Substitutions in a nanobody against a bacterial sensory transduction regulator

The target is a bacterial sensory transduction regulator from Cyanophyceae.

Target sequence: MATVQNFDRSVIESYLTNRGLRFQRDDDGDFVVQFPYQEELGCEVILVFCAEGPQEDVYSVRLISNKRIPKEEWERVMSLCNDWNKEKRFPKAFLDIRITAEETLAIIVLEQHLHLKPGVHQDLFDDWTDIMVSGGFQFWMWVHKQHGL

Starting nanobody, numbered sequentially along the chain: QVQLVESGGGVVQTGDSLMLSCTVSGHTSNIYIMGWFRQTPRKQREFVAAILVPWNLTIYGNSVKGRFTVSRDNAKNMVYLRMNSLKPEDTAVYFCAVSRRLSPNVSLEEVYQYWGQGTQVTVSS

Predicted complex (target, then binder):
Amino acid sequence: MATVQNFDRSVIESYLTNRGLRFQRDDDGDFVVQFPYQEELGCEVILVFCAEGPQEDVYSVRLISNKRIPKEEWERVMSLCNDWNKEKRFPKAFLDIRITAEETLAIIVLEQHLHLKPGVHQDLFDDWTDIMVSGGFQFWMWVHKQHGL
Amino acid sequence: QVQLVESGGGVVQTGDSLMLSCTVSGHTSNIYIMGWFRQTPRKQREFVAAILVPWNLTIYGNSVKGRFTVSRDNAKNMVYLRMNSLKPEDTAVYFCAVSRRLSPNVSLEEVYQYWGQGTQVTVSS
Repeated sequence: MATVQNFDRSVIESYLTNRGLRFQRDDDGDFVVQFPYQEELGCEVILVFCAEGPQEDVYSVRLISNKRIPKEEWERVMSLCNDWNKEKRFPKAFLDIRITAEETLAIIVLEQHLHLKPGVHQDLFDDWTDIMVSGGFQFWMWVHKQHGL
Repeated sequence: QVQLVESGGGVVQTGDSLMLSCTVSGHTSNIYIMGWFRQTPRKQREFVAAILVPWNLTIYGNSVKGRFTVSRDNAKNMVYLRMNSLKPEDTAVYFCAVSRRLSPNVSLEEVYQYWGQGTQVTVSS
């Protein structure tokens, strides 16, 4: 019998274990699934599933690629992300540029957040998660096949 | 528990197209991967294509990329392989396979729990 339940990391774990999907936990308790290089994507992808916020009631899904974006491509990639965000309802795409004393790193991030303070039905959680992950892979297929990334 | 029956095989000419179908029956809930493999008499079973169902992500073996398309009809529990621009090297017994466990490693046979009996495709010169 399906019911609305409190959101916590056990809801995330249920999604993964019900699918038999192996995962690792990082130091923050986030769930990490590594996707090896795929020709269809042109990159490796890491899936990250998180409980965030001061009360850990914000569910976040991220798809992060190992592909580093060189500076000459930044404006083109930002424009592609903007086109994606205009055309698609989710997930959001952005170029995350980080500058340290030793290097500059620019990586595309696909992510979406869902505020679950009221709770969630597991079937809704699972469907929302599948749609976010699917959208993230669609982004990479699109930019790789049609825009050469 | 899960039964798979391939159909659509046959003898065709180089350059032809052919579509294989696989009917999935029995305990079909929570099938997360649907794939196709092929086997020739002289070689080990080769990965052809797969769908990671929850994410609608399709993956292809290098030798068929751009020529073959895998798809599914979830309402009918069917998976398809459309094969275009067929070559004699595509001659093989084609198997569909499914898994109730999701995995990134879809080209590995051990990922798949249930297999069909196979259908022969023969491509003449």

Every structure and outcome here comes from computational prediction rather than laboratory measurement.

R101A/S107A is predicted to benefit binding relative to the starting nanobody. In the binder's CDR3, Arg101 rests against target Gly20, whereas Ala101 only grazes Gly20 and Arg19. Binder position 107 has no lasting contact either way, but Tyr32 in CDR1 gains a hydrogen bond to the backbone of target Asn18. Removing a positive charge near target Arg19 may ease repulsion, although neither substitution is tested alone. This variant becomes the incumbent, the design on which further substitutions are made.

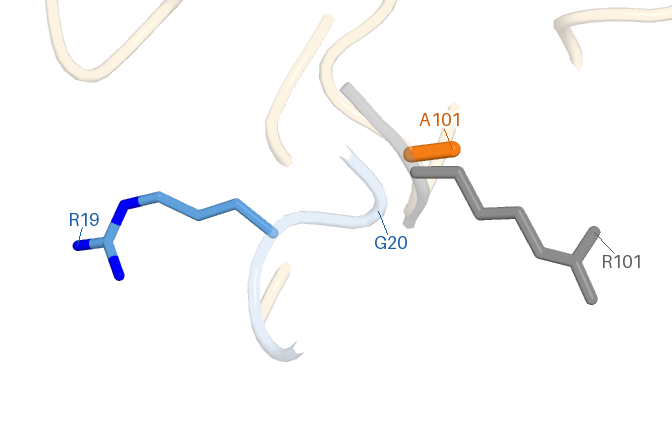
R101A beside target Arg19 and Gly20, with the old side chain in gray, the new one in orange and target residues in blue. Dashes in these pictures mark polar contacts in a single prediction; the text counts only contacts that most of the models share.

If the binder takes on L102V/P104E, its engagement with the target is expected to be greatly impaired. In CDR3, Val102 keeps leucine's backbone hydrogen bond to target Arg19 and its packing with Arg19 and Leu21. Binder Glu104, like the proline, lies against target Phe35 and Pro36. The unchanged partners leave the loss unexplained, though a carboxylate beside nonpolar rings could be costly. The incumbent stays.

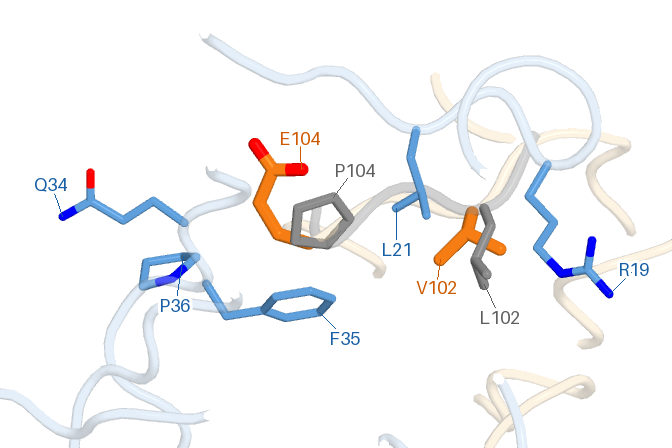
L102V/P104E with target Arg19, Leu21, Phe35 and Pro36.

With W55N/L57D, predicted binding goes down sharply. In CDR2, Trp55 nestles among target Leu21, Phe35, Leu47, Asp130, Val133, Ser134 and Phe137, with hydrogen bonds to Tyr15 and Ser134. Binder Leu57 covers target Phe35, Phe137 and Met141. The variant cannot be placed reliably on the target, plausibly because a small amide and an acid are poor partners for this largely hydrophobic surface. Both substitutions are dropped.

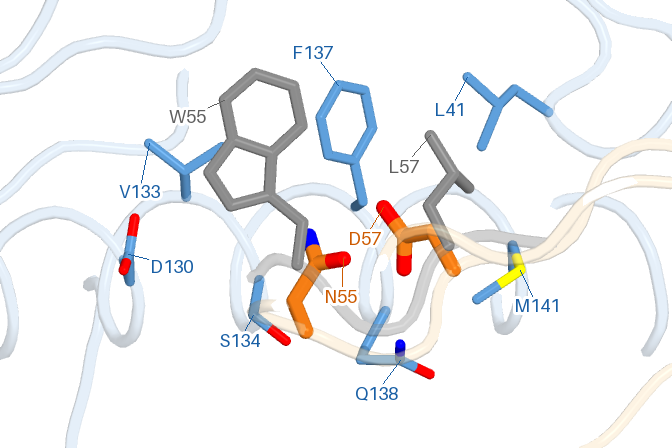
W55N/L57D laid onto the incumbent's pose, near target Asp130, Val133, Phe137 and Met141.

Y32L/P54D/L102I is predicted to be highly detrimental to binding and is discarded. In the incumbent, Tyr32 and Leu102 both lean on target Arg19, while Pro54 in CDR2 meets target Asp130. The variant's position is too uncertain to assign new contacts. An aspartate facing target Asp130 could be repelled, but that effect cannot be separated from the other two changes.

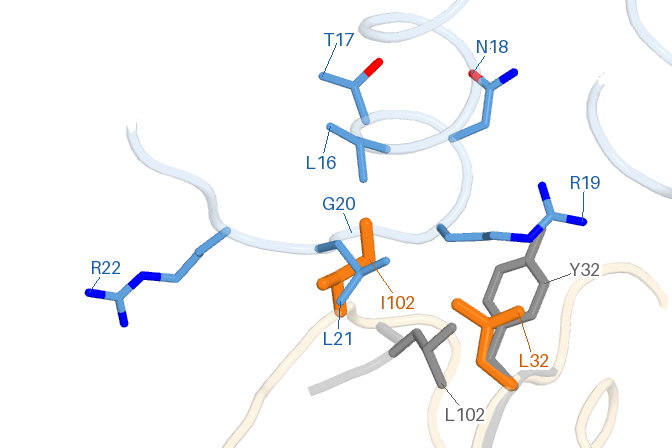
Y32L/L102I superimposed on the incumbent's pose, near target Asn18, Arg19 and Leu21.

If the binder adopts P54F/L102S, its modelled engagement is severely weakened, so the incumbent stands. No dependable arrangement of the complex emerges. Binder Ser102 would offer little of leucine's nonpolar surface to target Arg19 and Leu21, and Phe54 puts a bulky ring where a compact proline meets target Asp130. Either change could be responsible.

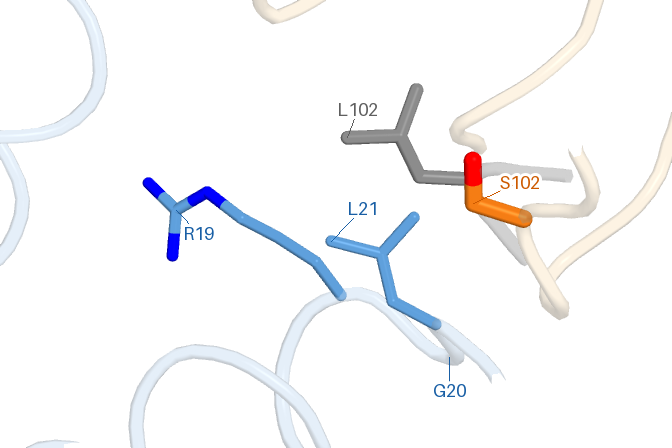
L102S with target Arg19, Gly20 and Leu21.

With P54I/A101S/N105F, computed binding falls steeply, and the variant is set aside. Binder Ile54 still meets target Asp130, and Ser101 skims target Arg19 and Gly20 as alanine does. In CDR3, Phe105 gives up asparagine's faint contact with target Pro36 and finds no regular partner. These small differences do not account for the loss, though removing proline might loosen CDR2.

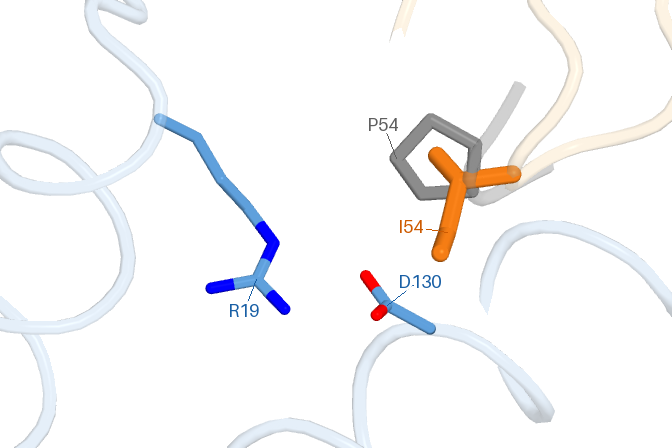
P54I beside target Arg19 and Asp130.

Y32K/L102Q is expected to be very harmful to binding and is not kept. Both binder positions contact target Arg19 in the incumbent, and the variant has no trustworthy placement. Lysine would bring a positive charge toward that arginine, while glutamine would put a polar amide against target Leu21. Both are plausible mismatches.

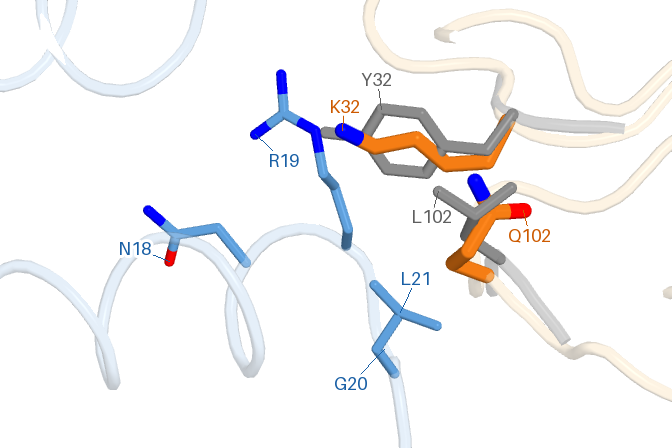
Y32K/L102Q laid onto the incumbent's pose, with target Asn18 through Leu21.

If the binder takes on W55M/P104W, its predicted engagement suffers badly. The complex is too uncertain to read contacts from. Binder Met55 is hydrophobic but lacks tryptophan's broad ring and its hydrogen bond donor, so nonpolar character alone may not suffice there. Binder Trp104 might also crowd target Phe35 and Pro36. The incumbent is unchanged.

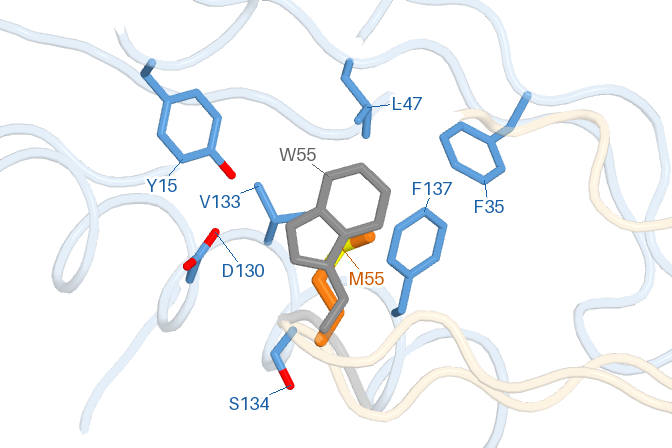
W55M superimposed on the incumbent's pose, among target Tyr15, Phe35, Leu47 and Phe137.

With T58A/P104T, predicted binding goes up. Position 58 in CDR2 only brushes target Glu40 before and after. Binder Thr104 stays against target Phe35 but lets go of Pro36, and the nearby binder Ala101 now settles onto target Gly20. Replacing proline may let CDR3 adjust, with threonine small and uncharged enough to fit, though T58A could contribute too. Both substitutions pass into the new incumbent.

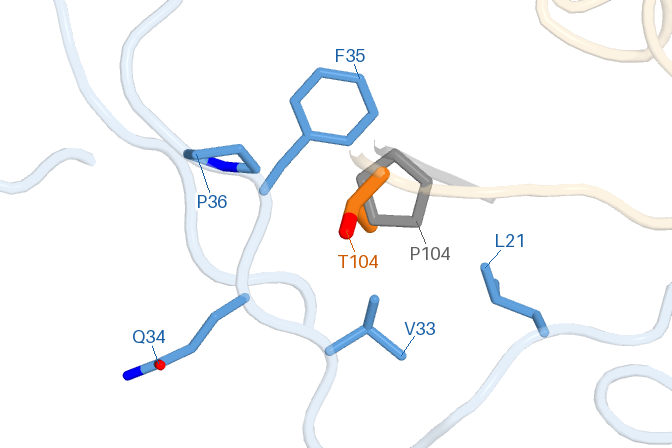
P104T with target Leu21, Val33, Phe35 and Pro36.

L57V/Q113R is predicted to be strongly detrimental relative to this incumbent. Binder Leu57 reaches target Phe35, Phe137 and Met141, whereas the shorter valine retains only Phe137. Binder Ala101 also loses its packing with target Gly20. Position 113 in CDR3 makes no consistent contact as glutamine or arginine, but it could act indirectly, so valine cannot take the blame alone. Neither change is adopted here.

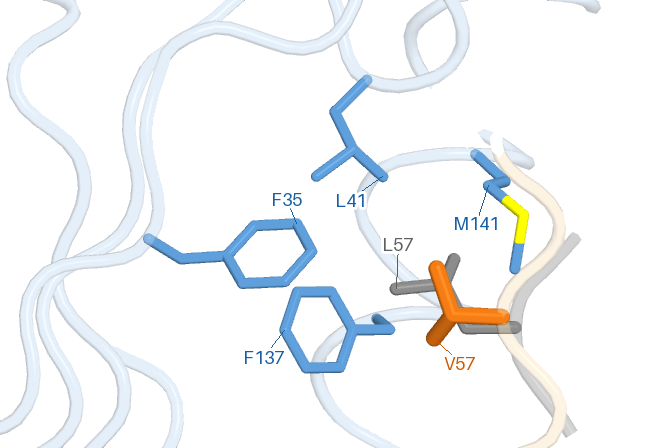
L57V near target Phe35, Leu41, Phe137 and Met141.

If the binder acquires P54N/L57I/I59R, its engagement is expected to be much poorer, and the incumbent holds. The original CDR2 residues span a wide area: Pro54 meets target Asp130, Leu57 the hydrophobic patch around target Phe137, and Ile59 target Gln38. The variant yields no reliable complex, so changes in loop stiffness, branching and charge all remain possible causes.

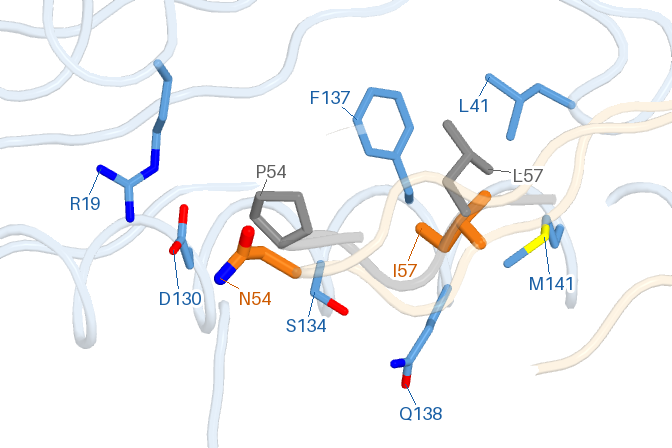
P54N/L57I laid onto the incumbent's pose, near target Asp130, Ser134, Phe137 and Met141.

With Y32M/L52M/L57V, computed binding rises, and all three substitutions join the incumbent. Binder Met32 takes over tyrosine's packing against target Arg19, and Met52 in CDR2 takes over leucine's against target Phe35. Binder Val57 loses target Phe35 but this time holds both Phe137 and Met141. Meanwhile, binder Trp55 gains a hydrogen bond to target Asp130 as binder Pro54 eases away from it. The flexible methionines may allow a better seating of the loops. Since L57V appears in both a loss and a gain, its value seems to depend on the accompanying changes, or to be outweighed by them.

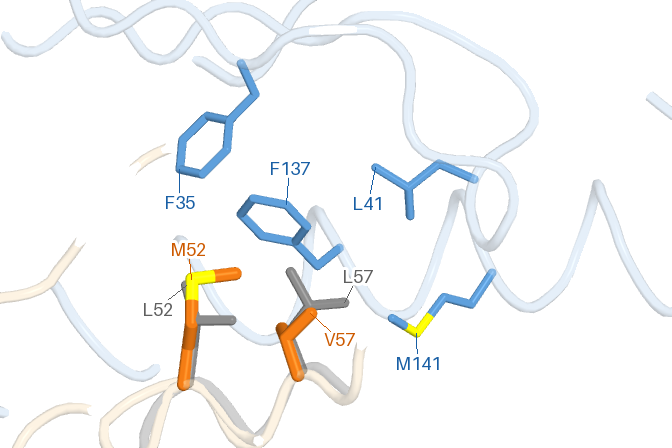
L52M/L57V with target Phe35, Leu41, Phe137 and Met141.

W55S/L102M/T104H is predicted to be very damaging to binding and is rejected. No credible placement is found. Binder Ser55 is far too small to span the surface from target Tyr15 to Phe137 as tryptophan does, which makes it a natural suspect. The two CDR3 changes, beside target Leu21 and Phe35, prevent a firm assignment.

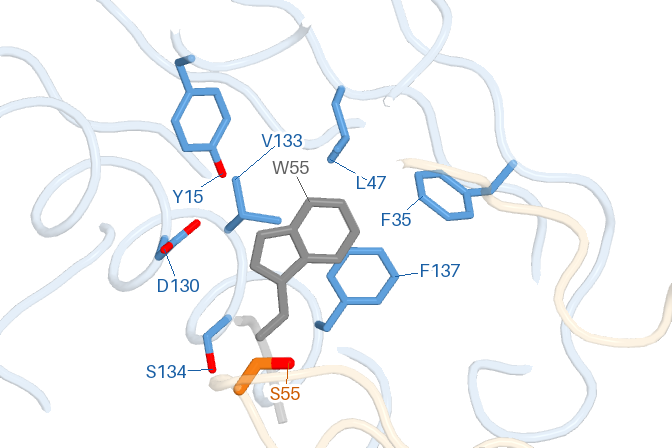
W55S superimposed on the incumbent's pose, among target Tyr15, Phe35, Asp130 and Phe137.

If the binder takes on R100N/S103L, its modelled engagement is heavily impaired. Position 100 in CDR3 only grazes target Arg19 with either side chain. Binder Ser103 lightly touches target Leu21 and Phe35, whereas Leu103 lies against target Arg22 instead. The contacts give no clear cause, but they show that a new packing partner need not mean a better design. The incumbent remains.

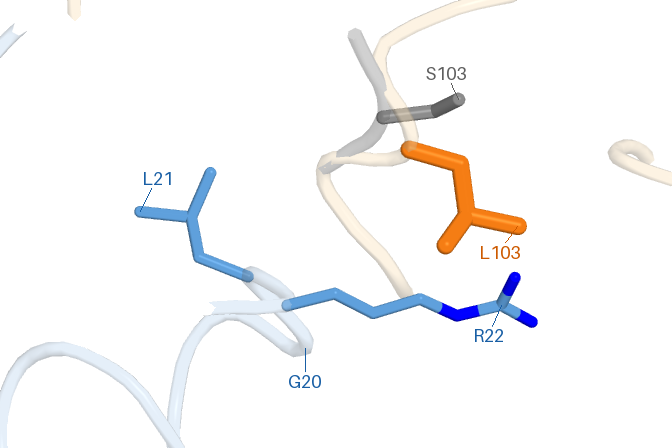
S103L beside target Gly20, Leu21 and Arg22.

With P54F/W55E, predicted binding drops far below the incumbent's, and neither change is kept. The variant's orientation is unresolved. Binder Glu55 would remove the aromatic packing and put a negative charge among hydrophobic residues, close to target Asp130. Binder Phe54 would add bulk where proline just skirts target Arg19 and Asp130, so it may share the blame.

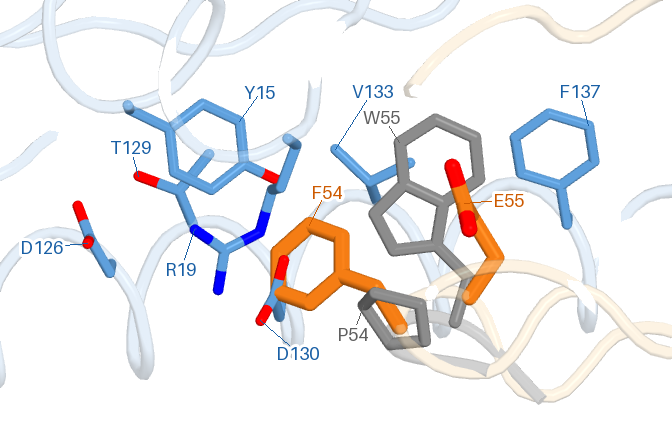
P54F/W55E laid onto the incumbent's pose, near target Tyr15, Arg19, Asp130 and Phe137.

M32K/A101P is expected to be highly detrimental to binding and is left behind. Binder Lys32 keeps the packing with target Arg19 and adds a hydrogen bond to the backbone of target Asn18. However, binder Pro101 has only glancing contact with target Gly20 and Arg19, and binder Trp55 loses target Leu47. Like charges side by side, or a constrained CDR3 backbone, may outweigh the added bond.

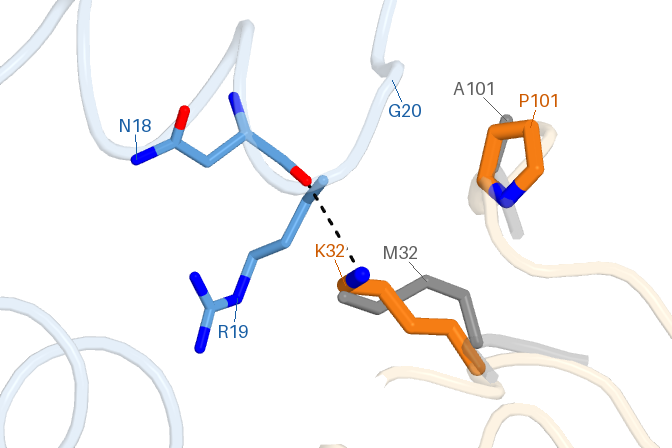
M32K/A101P with target Asn18, Arg19 and Gly20.

If the binder adopts R100P/A101N/L102M, its predicted engagement is roughly preserved. Binder Pro100 still grazes target Arg19, and Asn101 still rests on target Gly20. Binder Met102 stops packing against target Arg19 but keeps the backbone hydrogen bond to it and the contact with target Leu21. Elsewhere, binder Met52 loses target Phe35, and binder Trp55 loses target Leu47. Methionine thus seems a tolerable stand-in for leucine in this combination, but without a gain the incumbent stays.

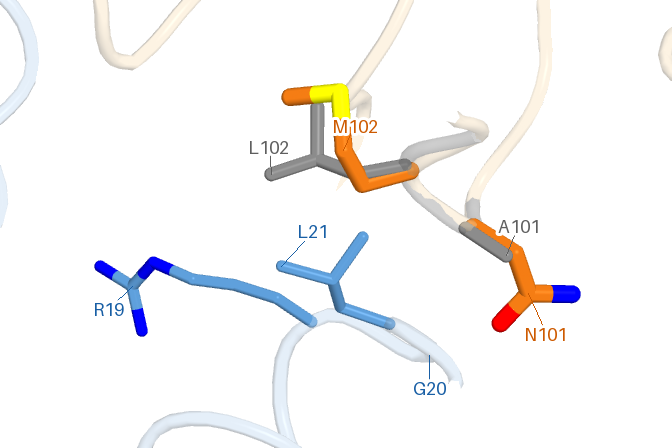
A101N/L102M beside target Arg19, Gly20 and Leu21.

The best design overall carries Y32M/L52M/L57V/T58A/R101A/P104T/S107A. It is predicted to bind far better than the starting nanobody, and its interface is modelled with confidence.

Final sequence: QVQLVESGGGVVQTGDSLMLSCTVSGHTSNIMIMGWFRQTPRKQREFVAAIMVPWNVAIYGNSVKGRFTVSRDNAKNMVYLRMNSLKPEDTAVYFCAVSRALSTNVALEEVYQYWGQGTQVTVSS

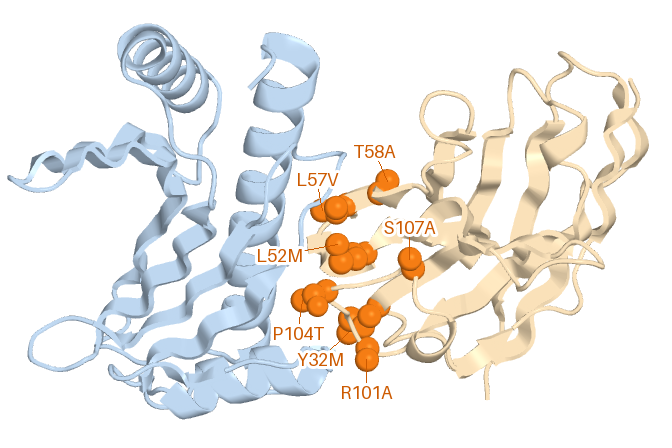
The whole final complex, with the target in pale blue, the binder in pale orange and side chains that differ from the start as orange spheres.

The predictions favor a binder built around Trp55, whose ring covers the hydrophobic surface formed by target Leu21, Phe35, Leu47, Val133 and Phe137, and which forms hydrogen bonds with target Tyr15, Asp130 and Ser134. Around it they favor nonpolar side chains of moderate size: Met52 on target Phe35, Val57 on target Phe137 and Met141, and Met32 on target Arg19. In CDR3, the preferred set is a small Ala101 over target Gly20, a compact Thr104 on target Phe35, and a hydrophobic Leu102 that meets target Leu21 and pairs its backbone with that of target Arg19. Binder framework residues Tyr60 and Lys65, never varied, contact target Glu40 and Glu39, respectively.

The predictions disfavor every variant that replaces binder Trp55 or Pro54, as well as those with lysine at binder position 32, aspartate at 57, a polar or beta-branched residue at 102, or an acidic or aromatic residue at 104. Because these substitutions always come with others, each is a reason for caution rather than an isolated effect.